The target is a bacterial DUF2203 domain-containing protein, and the binder is a nanobody.

Target sequence: MTIETKYFTPLEACNTLPLVKKIVKDILDTSREMKLLADDFGVKDINNNPRLRKMADEINGFISELEEIGCFYKDWNFTIGLVDFPAVIDNREVMLCWKSDEDDIKFYHDIDSGYSGRKPIPEEYLNS

Starting nanobody: EVQLVESGGGLVQPGGSLRLSCTASGMTFDRYIMGWYRQAPGNQRELAATINSDGITNYADSVKGRFTISRDKNTVYLQMNSLKPEDTAVYYCHLERLLAFRPSDDYWGQGTQVTVSS

This is the structural model for those sequences.
Amino acid sequence: MTIETKYFTPLEACNTLPLVKKIVKDILDTSREMKLLADDFGVKDINNNPRLRKMADEINGFISELEEIGCFYKDWNFTIGLVDFPAVIDNREVMLCWKSDEDDIKFYHDIDSGYSGRKPIPEEYLNS
Amino acid sequence: EVQLVESGGGLVQPGGSLRLSCTASGMTFDRYIMGWYRQAPGNQRELAATINSDGITNYADSVKGRFTISRDKNTVYLQMNSLKPEDTAVYYCHLERLLAFRPSDDYWGQGTQVTVSS
């Protein structure tokens, strides 16, 4: 079985974003609850607590749902949520980049540069 | 399911070169470390080289300067130069998929024989 990268246009990514927002909310809500319960229980190793372990499994399941859509969760601090969508701009592979406090997808970055290197999507690509 | 398919092994004289490749299927381009481990007869499996999804590499001291690991999407390559008889081993492709808050998943290839002898 071969997995192929899905490439999004900015319009396709924006049309997908309502679903992505719900999944990211689930990730952030579950991670916040898990962190609070771990503090309340005094648990140092999440994997030794069945309830916290199940919550971690749920988070990884949500991350896999994004991957099945074709996009990638990138905020491993689990604080604000960051998602990359593979795309092609000017015949180059790039990532369209969405942070959870943004209403829409307006930025992209090169594969190797991550969030810190993100740039505005050129206007001529936003409705394609 | 993740599967790893290796190729590129064989017999080579001391000082020669080989290039191994490993293609992963059933995975996405996300959080992982891929690389090569090797096992000579009678020895434990040991790390040779790794590369992560950001392109950061790590090498065992015994291969530094002679081996170069590289990656193109879901394929990892090991360029082995200046090969020595002590490099003779079965080379296993390895993928470590990182999980949030959980131990990583590990996947292994079937192994490819590299033999360095006159």

All structures and effects here come from computer prediction, with no experiment to confirm them. Residues are numbered sequentially along each chain, not by an antibody scheme.

The binder's CDR3 lies along a helical face of the target. Its F101 nestles among the target's M34, K35, I46, I59 and F78, while its R102 forms a salt bridge with the target's D57. In CDR1, the binder's D30 and R31 pair with the target's K74 and E67, and framework residue K73 pairs with the target's E93. This design is the current lead until a variant beats it.

Does T28N, in CDR1, send predicted binding up, down, or leave it flat?

Result: Down. The binder's T28 rests against the target's F72, and with asparagine the model finds no reliable way to seat the binder. Trading threonine's methyl group for a polar amide may suit that aromatic neighbour poorly.

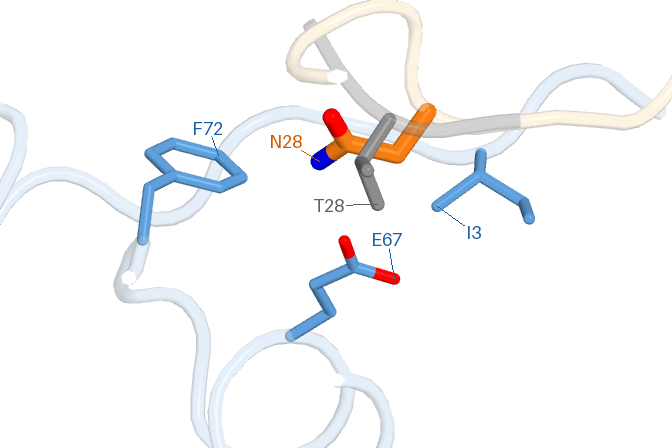
T28N is shown near the target's I3, E67 and F72, with the old side chain gray, the new one orange and target residues blue. Dashes in these pictures mark polar contacts in a single prediction; the text follows the consensus of the predictions, so the two can differ.

Does Y32V, also in CDR1, retain, exceed, or fall short of the current lead's predicted binding?

Result: It exceeds it, and Y32V is carried forward. Neither tyrosine nor valine touches the target consistently, but the binder's F29 now settles against the target's F72 and M95. The benefit appears indirect, perhaps because the smaller side chain lets the loop sit differently.

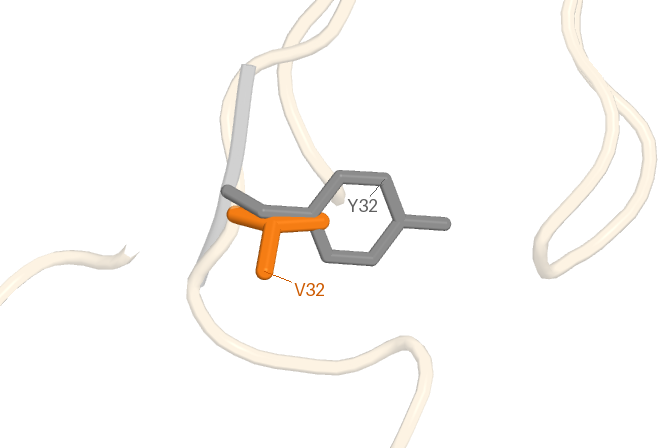
Y32V is shown with no target residue near enough to draw.

Does T28Y reduce the binder's predicted hold on the target?

Result: No, the hold is about the same, and the current lead stays. The tyrosine leaves the target's F72 and lies against I3, E67 and E68, while the binder's F29 loses touch with F72 and M95. The new contacts may simply offset the lost ones.

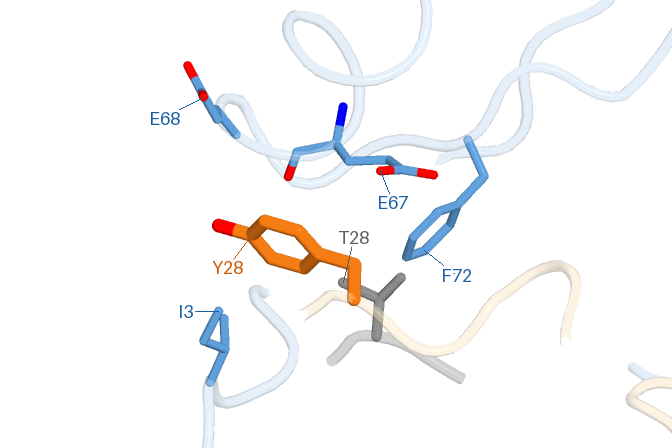
T28Y is shown with the target's I3, E67, E68 and F72.

Is D30T+D54N+L98P, which alters every CDR, predicted to bind more strongly or more weakly?

Result: Much more weakly. The binder shifts, and its position 30 gives up the target's F72 and the K74 salt bridge for contact with E68, including a backbone hydrogen bond. Position 54 loses its light contact with the target's K74, and position 98 grazes E58 instead of W76. The binder's F29 and R31 also lose contacts. Removing negative charge near a lysine is a plausible cost, but so is restricting CDR3 with proline.

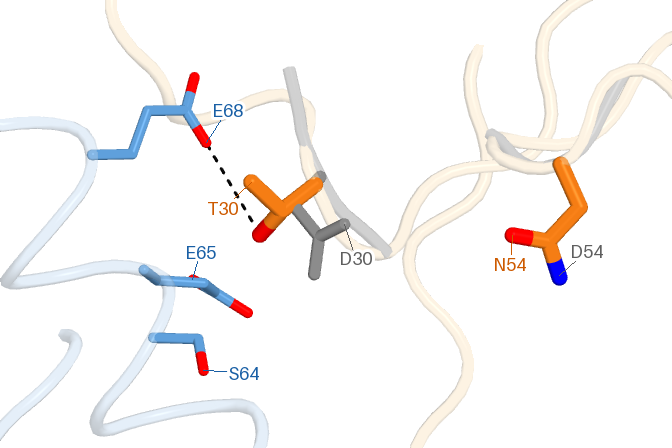
D30T and D54N are shown with the target's S64, E65 and E68, the earlier binder overlaid on the new pose.

Is P103Y, in CDR3, a predicted upgrade over the current lead?

Result: No, it's a large downgrade. The binder's P103 sits against the target's N47, and with tyrosine no dependable complex emerges. Proline fixes the local backbone, so it may hold the neighbouring F101 and R102 in position.

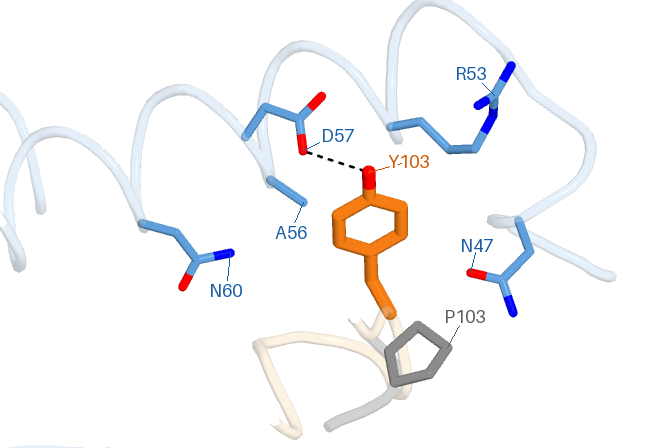
P103Y is shown with the target's N47, R53, A56, D57 and N60.

With F29S in CDR1, does predicted binding go up, go down, or stay flat?

Result: Far down. Serine removes the ring that meets the target's F72 and M95, and the binder's placement becomes uncertain. Those contacts cannot be the whole explanation, since T28Y loses them at no net cost. The effect may depend on the rest of the loop.

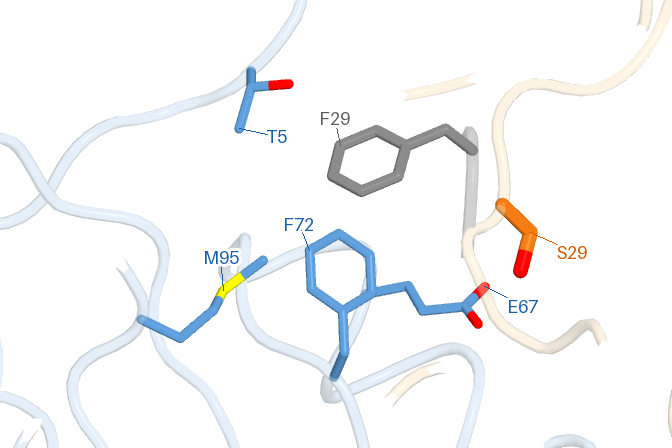
F29S is shown with the target's T5, E67, F72 and M95.

How does F29I+A100R+F101L compare with the current lead in predicted binding?

Result: It falls far short, with no trustworthy binding arrangement. The binder loses F29's ring beside the target's F72 and M95, and F101's ring in the largely hydrophobic pocket around I46 and I59. A long, charged arginine also replaces the small A100 beside the target's F78. Poorer filling and crowding are both plausible, but the changes cannot be judged separately.

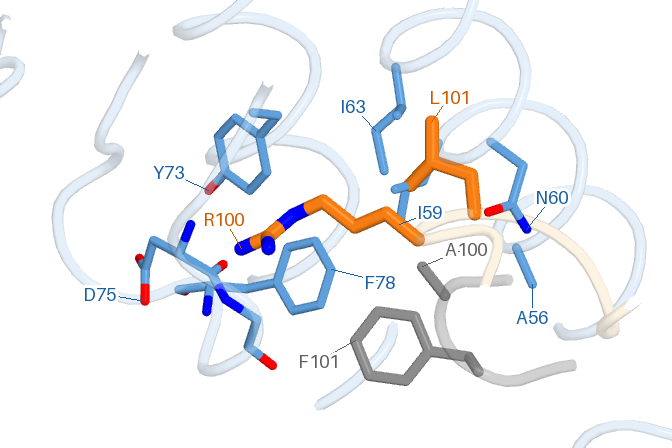
F101L and A100R, overlaid on the earlier pose, are shown with the target's A56, I59, N60, I63, Y73, D75, W76 and F78.

Does L99S, in CDR3, loosen the predicted hold?

Result: Yes, greatly. The binder's L99 leans on the target's N60, and the serine variant cannot be placed with confidence. Serine may be too short to cover that part of the helix.

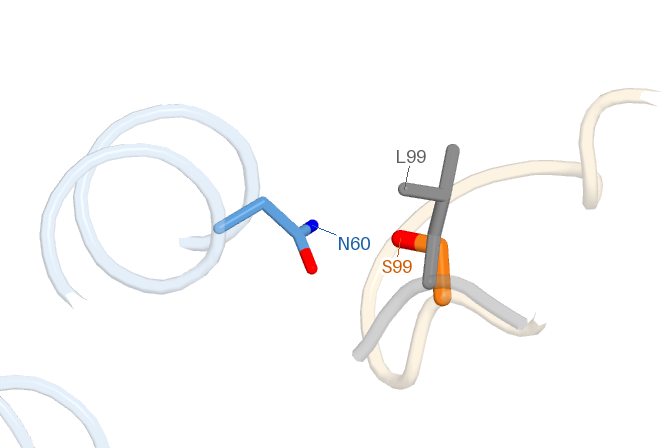
L99S, overlaid on the earlier pose, is shown with the target's N60.

Stronger or weaker: which describes the predicted binding of G26W+D54Q+L99Q?

Result: Neither; it is about equal, so the current lead stays. The binder's Q99 keeps the contact with the target's N60, suggesting that reach matters more here than hydrophobicity. W26 only brushes the target's M1 and I3, and Q54 loses the faint contact with K74.

Elsewhere, the binder's T28 meets the target's E67 and its R31 hydrogen-bonds to S64, while its F29 leaves F72 and M95 and its F101 leaves S31. These gains and losses may balance.

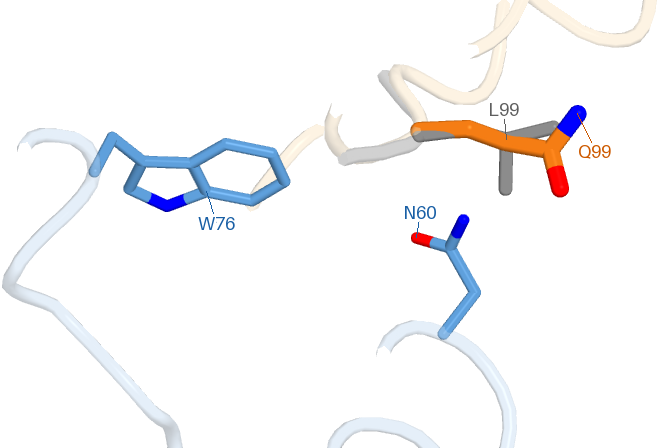
L99Q is shown with the target's N60 and W76.

Would P103K be a predicted improvement on the current lead?

Result: No, it's a steep downgrade. Proline's contact with the target's N47 gives way to an unresolved placement. Since both an aromatic and a flexible, charged replacement fare badly, proline's compact, rigid ring is probably what counts.

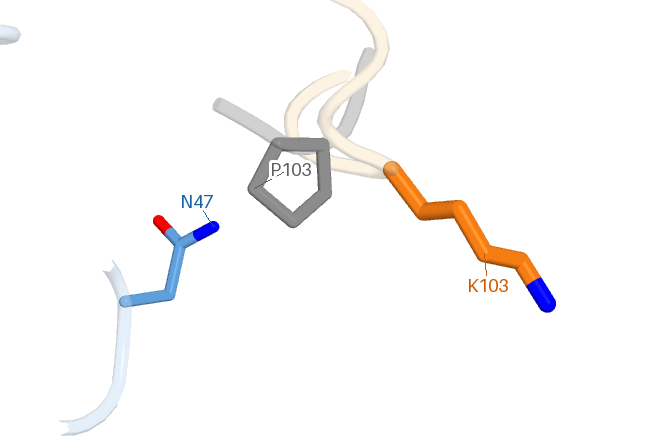
P103K, overlaid on the earlier pose, is shown with the target's N47.

Up, down, or flat: where does G26V+T28H+R102Y take predicted binding?

Result: Sharply down, and the model cannot settle on a complex. The binder's R102 normally hydrogen-bonds to the target's N47, lies along R53 and A56, and pairs with D57. Tyrosine cannot make that salt bridge, which makes it a likely suspect. However, the changes at G26, near the target's I3, and T28, against F72, could contribute too.

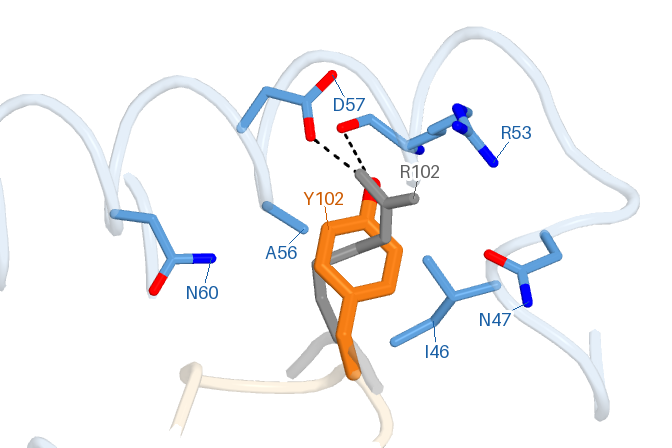
R102Y is shown with the target's I46, N47, R53, A56, D57 and N60.

Is L98Y+L99M+P103R, all in CDR3, expected to match, exceed, or fall short of the current lead?

Result: It falls far short, with no convincing fit. In the current lead, these binder positions skim the target's W76, rest on N60 and meet N47, respectively. Losing the proline could be enough, judging by the earlier changes there, so this says little about Y98 or M99.

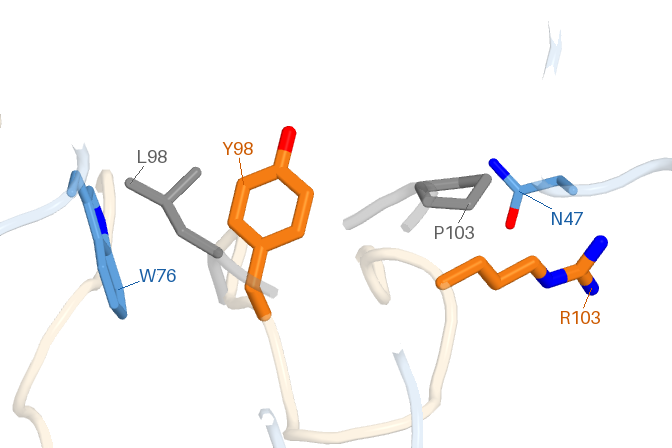
P103R and L98Y, overlaid on the earlier pose, are shown with the target's N47 and W76.

Does T28I+D30N+R97Y weaken the predicted hold?

Result: Yes, severely, and the binder's position is left in doubt. Its T28 and D30 both border the target's F72, and neutral asparagine cannot keep D30's salt bridge to K74. The binder's R97, in CDR3, has no consistent contact in the current lead. The lost charge pair echoes the D30T combination, though neither variant isolates it.

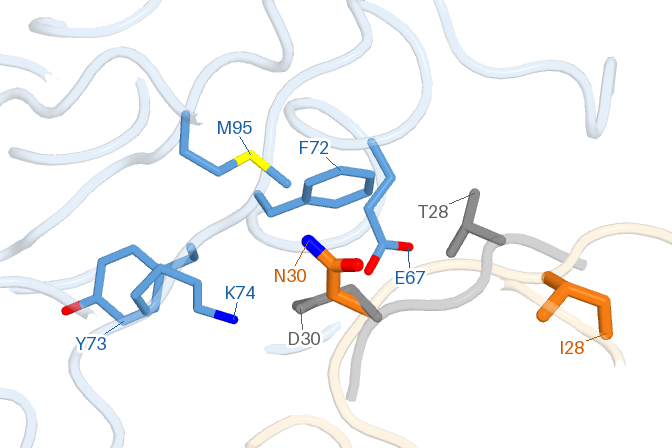
D30N and T28I, overlaid on the earlier pose, are shown with the target's E67, F72, Y73, K74 and M95.

Is the predicted binding of T28Y+F29S+S53N stronger or weaker?

Result: Stronger, and all three changes enter the current lead. The binder's S29 hydrogen-bonds to the target's E67 in place of phenylalanine's contacts with F72 and M95. Y28 lightly touches the target's E4, E67 and F72, while CDR2 position 53 has no regular contact before or after.

The binder's R97 now pairs with the target's E67 and hydrogen-bonds to S64, as its R31 releases E67 and I63 and its F101 leaves S31. Alone, T28Y is neutral and F29S very harmful, so the gain may come from a joint rearrangement around E67. S53N is untested alone, and its share is unknown.

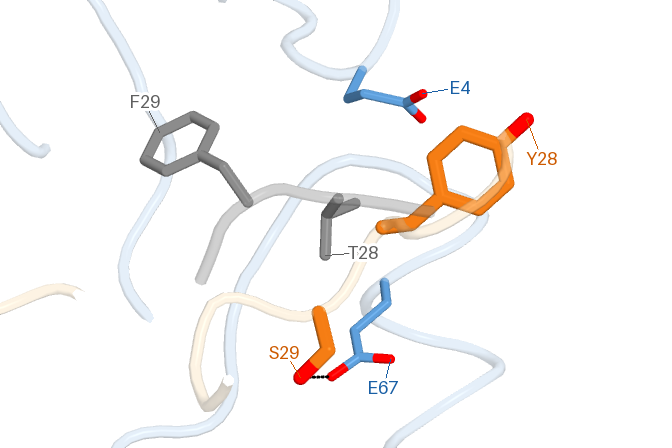
F29S and T28Y are shown with the target's E4 and E67, the earlier binder overlaid on the new pose.

Does Y28F+S29F+D30Y upgrade the current lead's predicted binding?

Result: No, it's a downgrade. The binder's F28 lies against the target's I3 and E67, and Y30 against E67 and F72, but F29 finds no lasting partner. The S29 hydrogen bond and D30 salt bridge disappear, as do the binder's K73 pairing with E93 and R97 bond to S64. Its R31 regains the target's E67 and its F101 regains S31, yet these contacts and the added rings apparently cannot repay the polar losses.

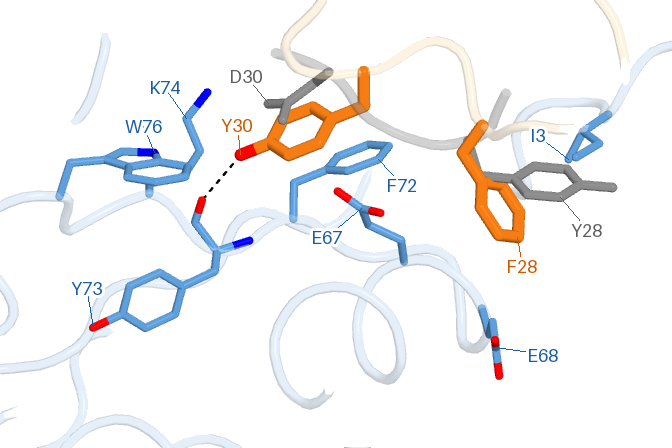
D30Y and Y28F are shown with the target's I3, E67, E68, F72, Y73, K74 and W76.

The best design overall carries T28Y+F29S+Y32V+S53N. It is predicted to bind far better than the start, with moderate confidence in the modelled interface.

Final nanobody: EVQLVESGGGLVQPGGSLRLSCTASGMYSDRVIMGWYRQAPGNQRELAATINNDGITNYADSVKGRFTISRDKNTVYLQMNSLKPEDTAVYYCHLERLLAFRPSDDYWGQGTQVTVSS

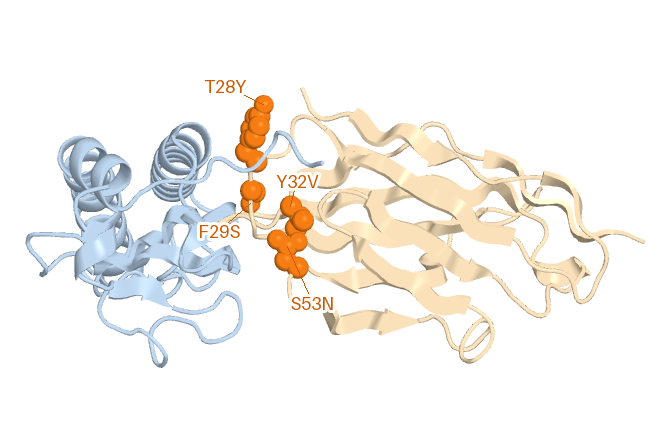
The final complex shows the target in pale blue, the binder in pale orange and the changed side chains as orange spheres.

Against this target, the predictions favor a largely preserved CDR3. The binder's F101 fills the pocket formed by the target's M34, I46, A56, I59 and F78, small A100 fits beside W76 and F78, and positive R102 pairs with D57, though these three are only ever changed in combinations. Position 99 seems to need enough length to reach the target's N60. Position 103 favors proline, probably for loop shape, as it has no steady contact in the final model.

Around CDR1, the predictions favor complementary polar groups: the binder's S29 and R97 at the target's E67, its acidic D30 at K74, and its framework K73 at E93. Valine is favored over tyrosine at binder position 32, despite making no direct contact. They argue against replacing P103 with a large side chain, shortening L99 to serine, putting asparagine at 28, filling positions 28 to 30 with aromatic rings, or introducing S29 without its accompanying changes.